The target is UPF0102 protein SAMN02745126_04698 from Pseudomonadota: MTTETRQKAHRLGHTAEWRAVWRLRLAGYSIIARRYKTKLGEIDIVARRGSVLAFVEVKARADLETAAFALHGRQFGRVARAASLFVARHPQYAAHSLRFDAVLVVGMWPRHLPDVWRAPE

The starting binder is a 113-residue nanobody: DVQLQASGGGSVQAGGSLRLSCVASQNISRFLMMGWYRQVPGSQRERVALILRDITDYAGSVEGRFTISRDNAKNSIYLQMNNLKPEDSAVYYCRALYRGPYWGQGTQVTVSS

Backbone model:
């Protein structure tokens, strides 16, 4: 992978995150946090709508198949641990329904997938 | 693990139709993605159709002729193939993405002129 290709991929990732934010806002979500980092893991976007608190993973790829495999390879266990820490630090969300979502940006088109992963009980 | 059983292949004249079925051994409502791929001898498997929730995606060569659908109650996906052409002849494979990628055994589709 050339230096220019790496730079294009980096810029695509930044653009994809802004497209995901915009897509979520158009659907009525408030953006609570972006790139929430902990030693337990990272959450791309934390968003809220009504009683739902969504922890959103953003994947940008040229096609649906590649985006789906990139989402599948994501370590949702780490996202879930980071989400637990987020809720512990923000008790105003203790009664919210927690949901793990994705936004797949295929080409330039963001598609919101609610409830793509559930933590093991 | 997930087992996928594909069926419905066969021989048909050009312009004809076939419907492929793929039955999963587990509840498909939790699968991230399912789909159909095909392989002509000497070539790599190629994507034909994918379904992810309510999103469908088709290869350009089959769009408008093939339809993927899902029936969660039967743990199955289907591929309705209309207006078949000789270039659609291939072994068709069902694929699922759940806790890992899984392939079904192939089913042969042969379209004669």
């Amino acid at each position: 992978m050339t230096t220019e290709t790496r730079q294009k991929a980096h810029r695509l990732g930044h653009t994809a995150e802004w497209r995901a934010v915009w897509r979520l806002r158009l659907a009525g979500y408030s953006i609570i946090a972006r790139r929430y980092k902990t030693k337990l893991g990272e959450i791309d976007i934390v968003a809220r709508r009504g009683s739902v608190l969504a922890f959103v993973e953003v994947k940008a790829r040229a096609d649906l198949e590649t985006a789906a495999f990139a989402l599948h390879g994501r370590q949702f266990g780490r996202v879930a641990r980071a989400a637990s820490l987020f809720v512990a630090r923000h008790p105003q969300y203790a009664a919210h329904s927690l949901r793990f979502d994705a936004v797949l940006v295929v080409g330039m088109w963001p598609r919101h997938l609610p409830d793509v992963w559930r933590a093991p009980e | 693990d997930v087992q996928l059983q594909a069926s419905g292949g066969g021989s048909v004249q050009a312009g004809g139709s076939l419907r492929l079925s793929c039955v999963a051994s587990q509840n498909i409502s939790r699968f991230l993605m399912m789909g159909w791929y095909r392989q002509v001898p000497g070539s790599q498997r190629e994507r034909v159709a994918l379904i992810l929730r309510d999103i469908t995606d088709y290869a350009g060569s089959v769009e408008g002729r093939f339809t993927i659908s899902r029936d969660n109650a039967k743990n199955s996906i289907y591929l309705q193939m209309n207006n078949l052409k000789p270039e659609d002849s291939a072994v068709y494979y069902c694929r699922a993405l759940y806790r890992g990628p899984y392939w079904g055994q192939g089913t042969q589709v042969t379209v004669s002129s």

The site has two parts. One is a helical patch, where the target's L64, A68, F69 and L71 offer a greasy surface alongside E65 and H72. The other is a strand and loop running from R111 to R118, with backbone available for hydrogen bonds. The nanobody starts with CDR1 and CDR3 mostly over the helical patch, while CDR2 reaches across to the strand.

Numbering is sequential along each chain and follows no antibody scheme. In the contacts below, positions 30–57 and 95–101 are the binder's, and the rest are the target's. Every structure and binding outcome here comes from computational prediction, not measurement.

Trial 1 makes L32V and P101G, and predicted binding goes down. The binder's L32 had rested against the target's A68, L71 and H72, and P101 against F69. The mutant has no reliable modelled position, so its contacts are unknown. Both replacements are smaller, and glycine is more flexible, which may weaken the grip on the helical patch.

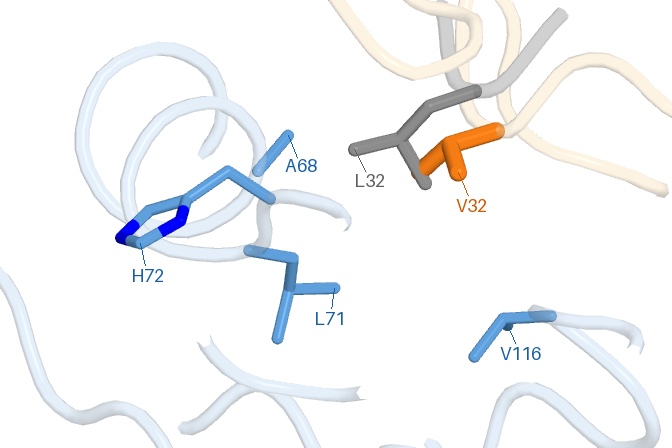
L32V near the target's A68, L71 and H72, with the old side chain in gray, the new one in orange and target residues in blue. In every panel, a dashed line is a polar contact in that particular model; the text goes by what most predictions agree on, which may be fewer bonds.

Following D57E, Y98F and P101G in trial 2, modelled binding is reduced. In the starting design, D57 touches the target's L64, the backbone of Y98 hydrogen-bonds to H72, and P101 meets F69. This mutant cannot be placed with confidence either. P101G is common to both trials, which makes it a suspect, although neither isolates it.

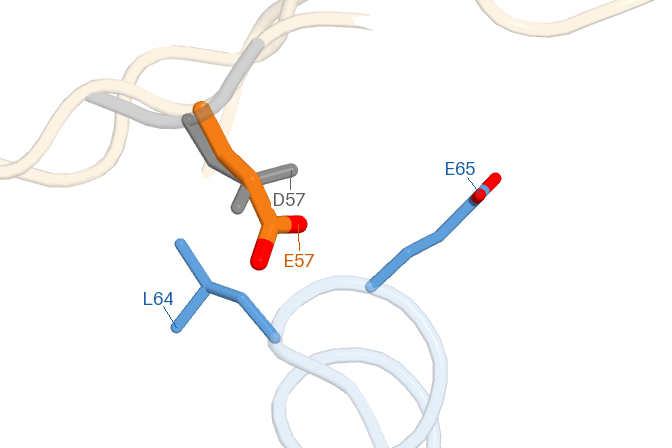
D57E beside the target's L64 and E65.

With L97R and P101I in trial 3, the complex shows greatly impaired predicted binding. L97 had lain across the target's A68, F69 and H72, with P101 also on F69. No dependable structure emerges, but a charged arginine is plausibly a poor substitute for leucine on this largely nonpolar surface.

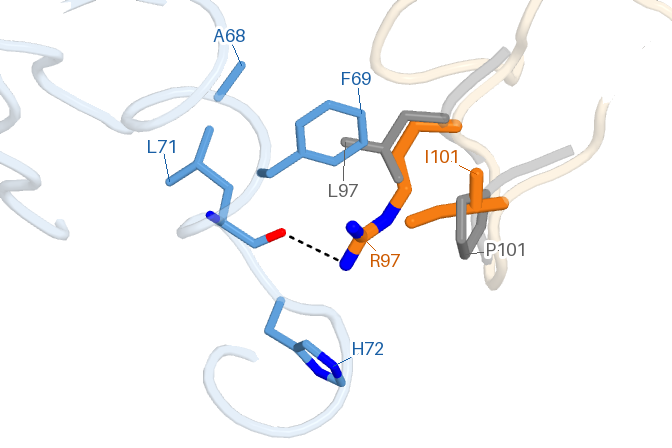
L97R and P101I with the target's A68, F69, L71 and H72.

Trial 4 brings R53Q and R95I, and the computed binding outlook is positive. The binder's R53 had hydrogen-bonded to the backbone of P114 and D115 and touched V116. Glutamine keeps the P114 bond and leans on L113. I95 only grazes F69 and gives up the salt bridge to the target's E65, but the framework's R47 takes over that pairing, perhaps softening the loss. Neither mutation can be credited alone, and both enter the best design so far.

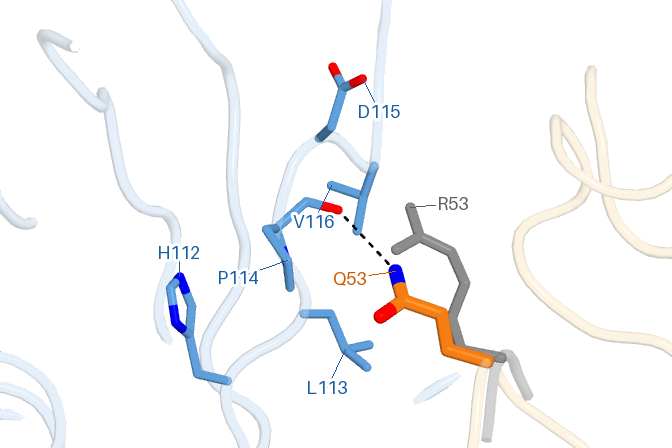
R53Q along the target's L113, P114, D115 and V116.

For the binder carrying G100F in trial 5, predicted association is about on par with the best design so far. Glycine only brushes the target's H72, and the much larger phenylalanine does the same, though neighboring P101 gains contact with H72. The ring seems to find little to cover, and the mutation is not kept.

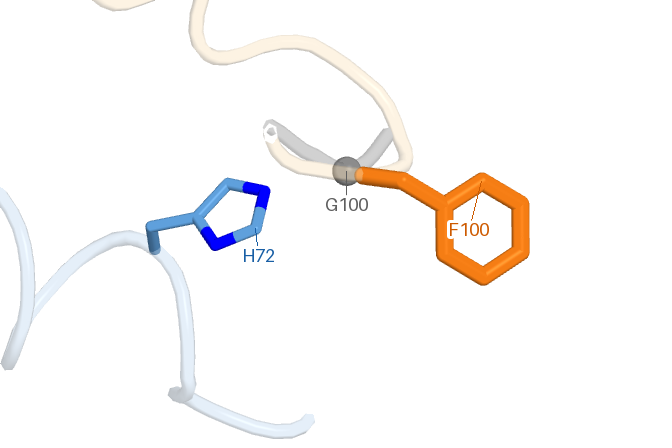
G100F near the target's H72.

If the binder is given I55N and I95L, as in trial 6, it is expected to bind worse. N55 keeps isoleucine's contact with the target's R111 and adds a hydrogen bond to it, while L95 sits more fully against F69. These look like gains, so the contacts don't explain the result. One possibility is that asparagine's new bond fails to repay the cost of shedding water.

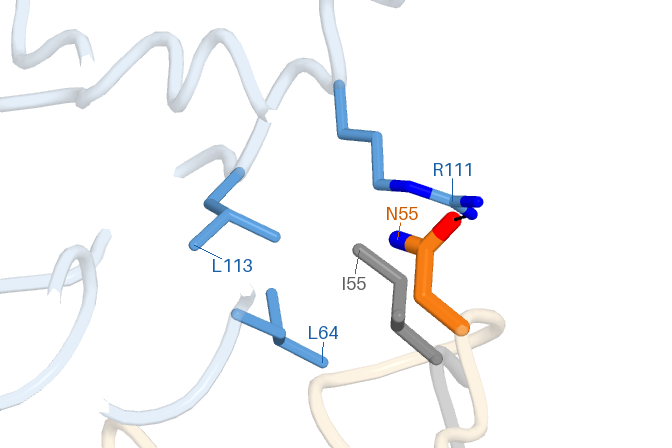
I55N with the target's L64, R111 and L113.

In trial 7, with L32W and Y98Q, predicted binding falls sharply. L32 had nestled against the target's L71 and H72, while Y98 only skimmed H72. The mutant finds no convincing placement. Tryptophan may be too bulky where valine was perhaps too small, although both came with other mutations.

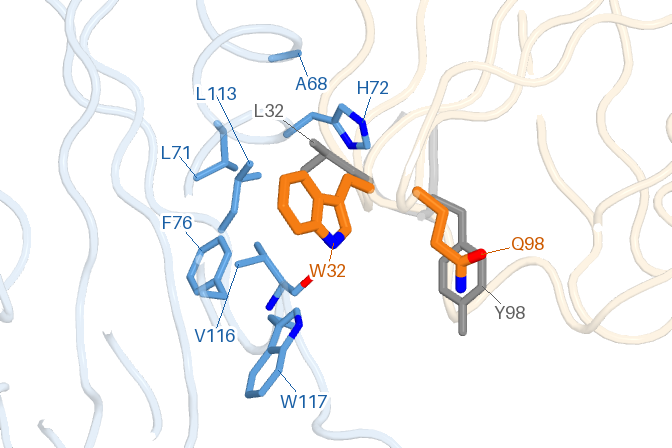
L32W and Y98Q with target residues including A68, L71, H72 and V116.

Following D57A and L97M in trial 8, computed binding is much reduced. D57 had touched the target's L64, and L97 had covered F69 and H72. The new arrangement is too uncertain to read. Methionine is still hydrophobic, so leucine's branched shape may matter at 97, but D57A could also be responsible.

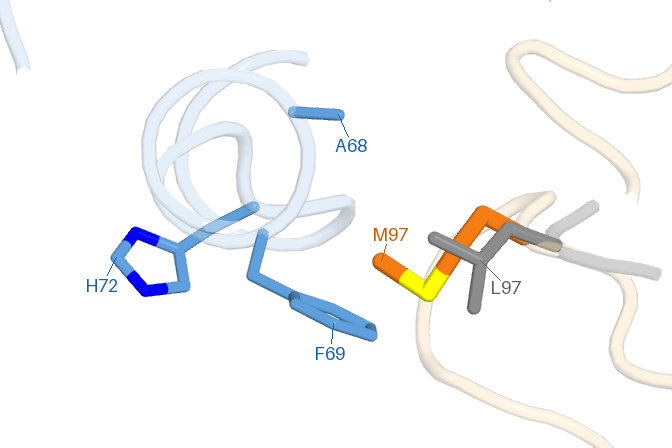
L97M beside the target's A68, F69 and H72.

After L52V, I95R and Y98H in trial 9, the modelled complex shows improved binding. V52 touches the target's L113 as well as L64, where leucine had reached only L64. The restored R95 meets F69 and reclaims the E65 salt bridge from R47. H98 hydrogen-bonds to H72 through its backbone, where tyrosine had made only slight contact.

Elsewhere, the binder's R30 gains a salt bridge to the target's D115 and a hydrogen bond to its backbone. The benefit may therefore be spread over both parts of the site. All three mutations are carried forward.

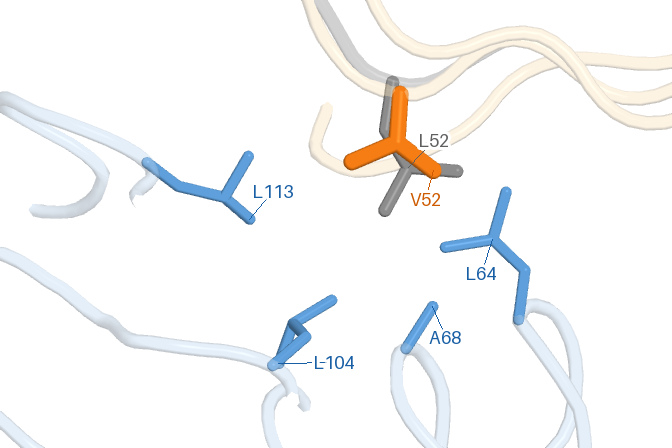
L52V among the target's L64, A68, L104 and L113.

Trial 10 makes I55Y alone, and the predicted outlook is positive. Isoleucine had touched the target's L64, R111 and L113. Tyrosine lets go of L64, stays against R111 and L113, and adds a hydrogen bond to the backbone of H112. It probably suits this strand because its ring can cover side chains while it also bonds to the main chain, a combination the small asparagine of trial 6 is less equipped to offer. Y55 joins the best design so far.

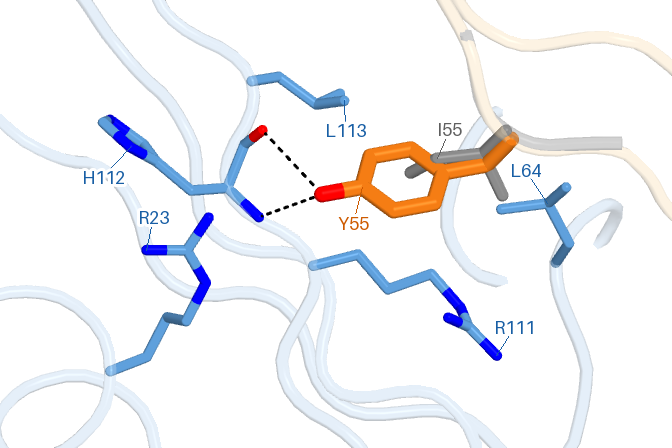
I55Y beside the target's R111, H112 and L113.

For the binder carrying R30K, L50Y and Q53W in trial 11, association is predicted to be strongly disfavored relative to the best design so far. R30 had paired with the target's D115, L50 had rested on E65, and Q53 had bonded to the backbone of P114. No trustworthy complex results. The large new aromatic rings may crowd CDR2, though the blame cannot be divided.

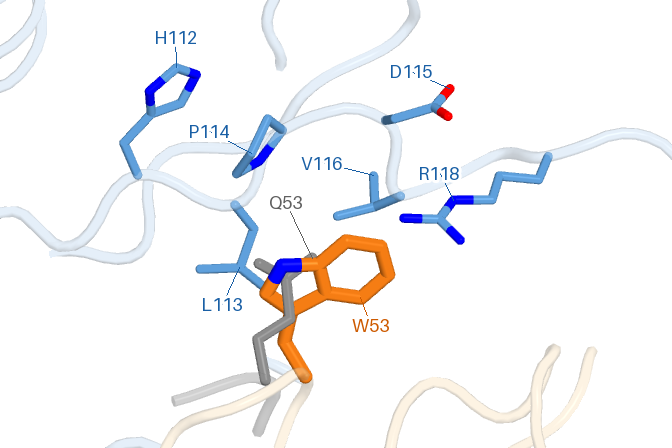
Q53W with the target's L113, P114, D115 and V116.

Given L32I and Q53L in trial 12, the binder is expected to bind far worse. I32 still touches the target's A68 and L71 but loses H72. L53 stays on L113 but lacks glutamine's amide, and the bond to P114 disappears. The backbones of the binder's H98 and R99 also lose their bonds to H72. Even at similar size, changes of branching and polarity appear able to loosen both parts of the interface.

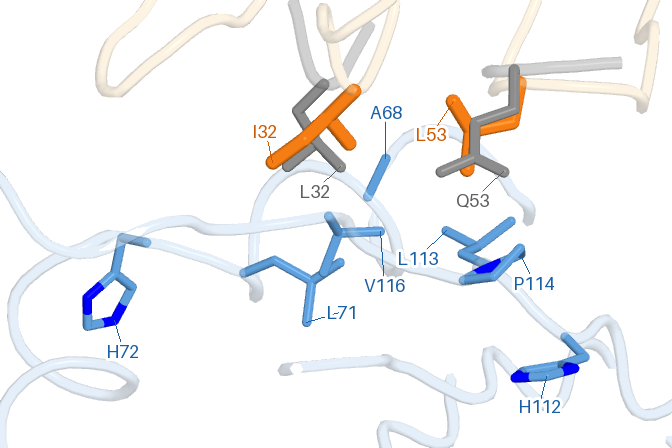
L32I and Q53L with the target's A68, L71, H72, L113 and P114.

Trial 13 makes T56F and L97N, and computed binding drops steeply. T56 had grazed the target's L64, and phenylalanine finds no lasting contact. N97 keeps F69 but loses H72, which also slips away from the binder's L32 and H98. This suggests that leucine at 97 helps hold the surrounding contacts together, though T56F may contribute.

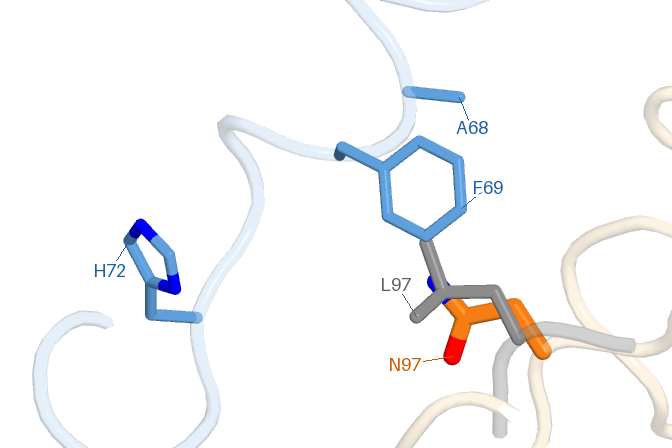
L97N near the target's A68, F69 and H72.

Following L50G and P101L in trial 14, predicted binding is greatly reduced. Glycine gives up leucine's contact with the target's E65 and scarcely reaches L64. L101 engages F69 more fully than proline does at this stage, and new contacts appear elsewhere, including the binder's M33 against E65. A gap left at position 50 could outweigh these gains, as could the loss of proline's stiffness.

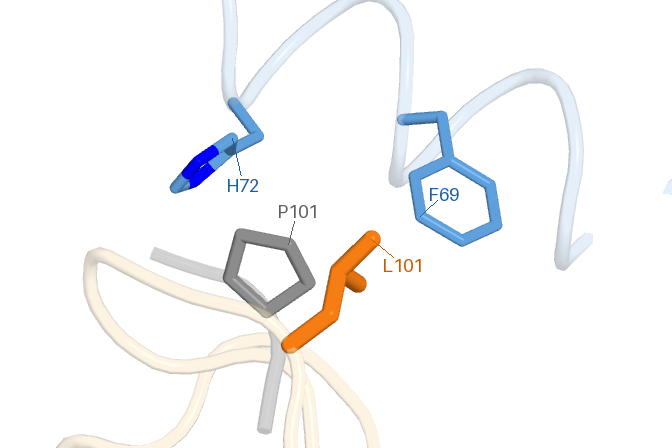
P101L beside the target's F69 and H72.

With Q53S and L97S in trial 15, the complex shows severely impaired binding in the prediction. Q53 had engaged the target's L113 and P114, and L97 its F69 and H72. The mutant's position is unresolved. Serine may be too short to reach the target backbone from 53, and too small and polar to cover the rings from 97.

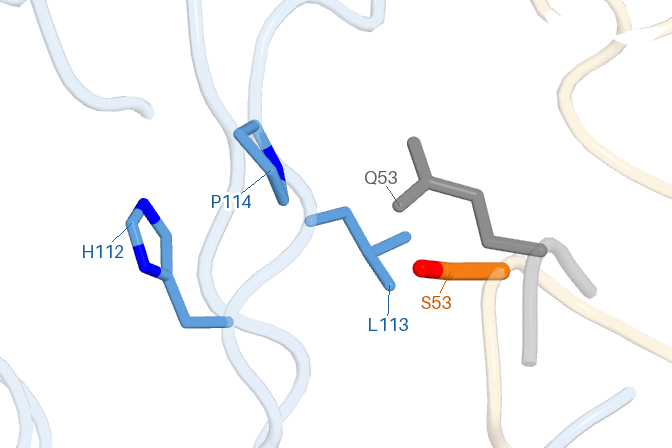
Q53S with the target's H112, L113 and P114.

Trial 16 pairs R30E with L50N, and the computed outlook is strongly negative. R30 had formed a salt bridge with the target's D115 despite lying close to the positive R118. Glutamate might seem a good partner for R118, but it holds no stable contact, perhaps because D115 repels it. Meanwhile, N50 only skims L64 and E65, so leucine's closer fit against E65 is lost too.

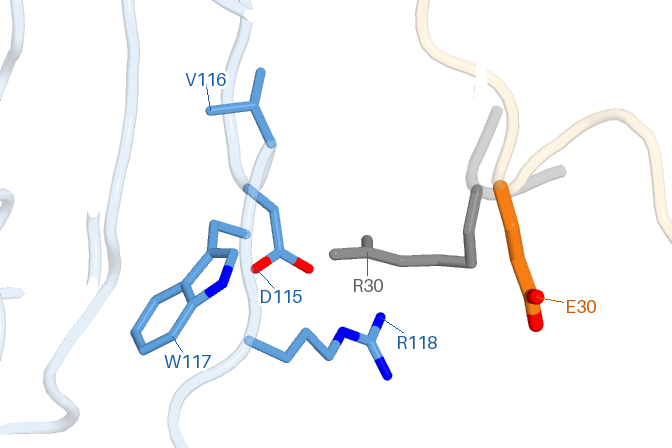
R30E near the target's D115, V116, W117 and R118.

For the binder carrying D57S and G100F in trial 17, predicted association is favored over the best design so far. S57 touches the target's L64 as aspartate did, and F100 still only brushes H72, so the contacts offer no clear explanation. G100F alone was about neutral in an earlier design, which points tentatively to D57S. A small, uncharged but polar residue may sit more comfortably beside L64. Both mutations are kept.

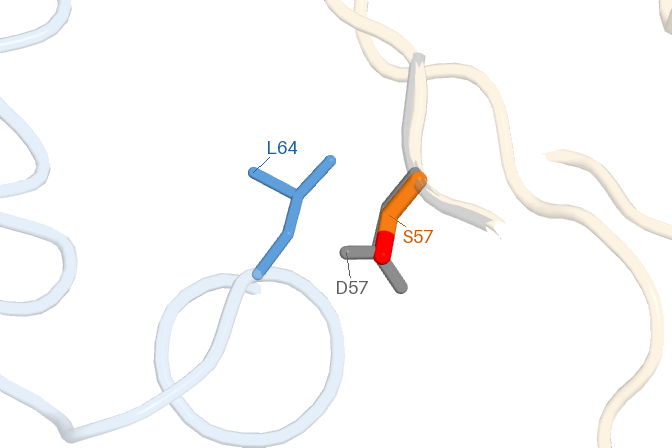
D57S beside the target's L64.

If the binder is given M33F, Y55I and F100G, as in trial 18, it is predicted to bind far worse. F33 touches the target's A68 and F69 as methionine did, and position 100 remains marginal. I55 regains L64 but loses the bond to the H112 backbone. Undoing the gain of trial 10 probably accounts for some of the damage, though the other mutations may add to it.

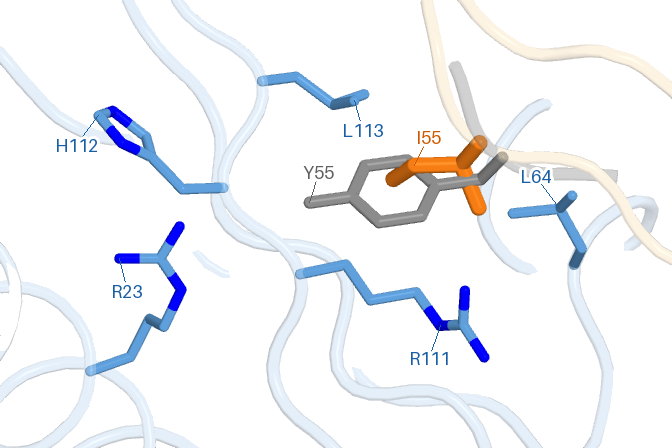
Y55I with the target's L64, R111, H112 and L113.

The best design overall comes from trial 17. It carries L52V, R53Q, I55Y, D57S, Y98H and G100F, and is predicted to bind far better than the starting nanobody, with a confidently modelled interface.

Its sequence is: DVQLQASGGGSVQAGGSLRLSCVASQNISRFLMMGWYRQVPGSQRERVALIVQDYTSYAGSVEGRFTISRDNAKNSIYLQMNNLKPEDSAVYYCRALHRFPYWGQGTQVTVSS

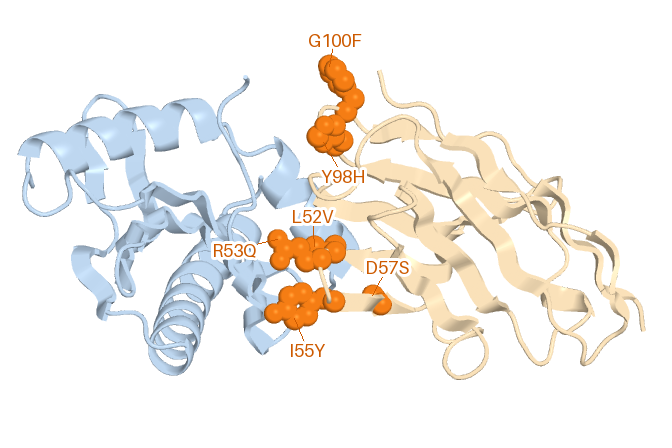
The whole final complex, with the target in pale blue, the binder in pale orange and side chains that differ from the start as orange spheres.

On the target's helical patch, the predictions favor well-fitted hydrophobic side chains. The binder's L32, M33, L97 and P101 cover A68, F69, L71 and H72, while the backbone at 98 and 99 bonds to H72. The target's E65 is met by L50, a hydrogen bond from Y37 and an arginine. That salt bridge comes from R47 in the final model and from R95 in some earlier ones.

Along the strand and loop, the predictions favor side chains that also bond to the target's backbone. Tyrosine at binder position 55 has the cleanest support, because it helps as a lone mutation. Glutamine at 53 reaches P114, and arginine at 30 pairs with D115. Compact, uncharged residues at 52 and 57 sit against the target's L64.

The predictions disfavor designs that replace the binder's leucines at 32, 50 or 97, remove P101, reverse the charge at 30, or trade Q53 for a hydrophobic or very short residue. Those warnings come from combined mutations, so they are less certain for any single position. Extra bulk or extra contacts alone do not reliably improve predicted binding, and the favored design keeps its close hydrophobic fit while hydrogen-bonding along the target's backbone.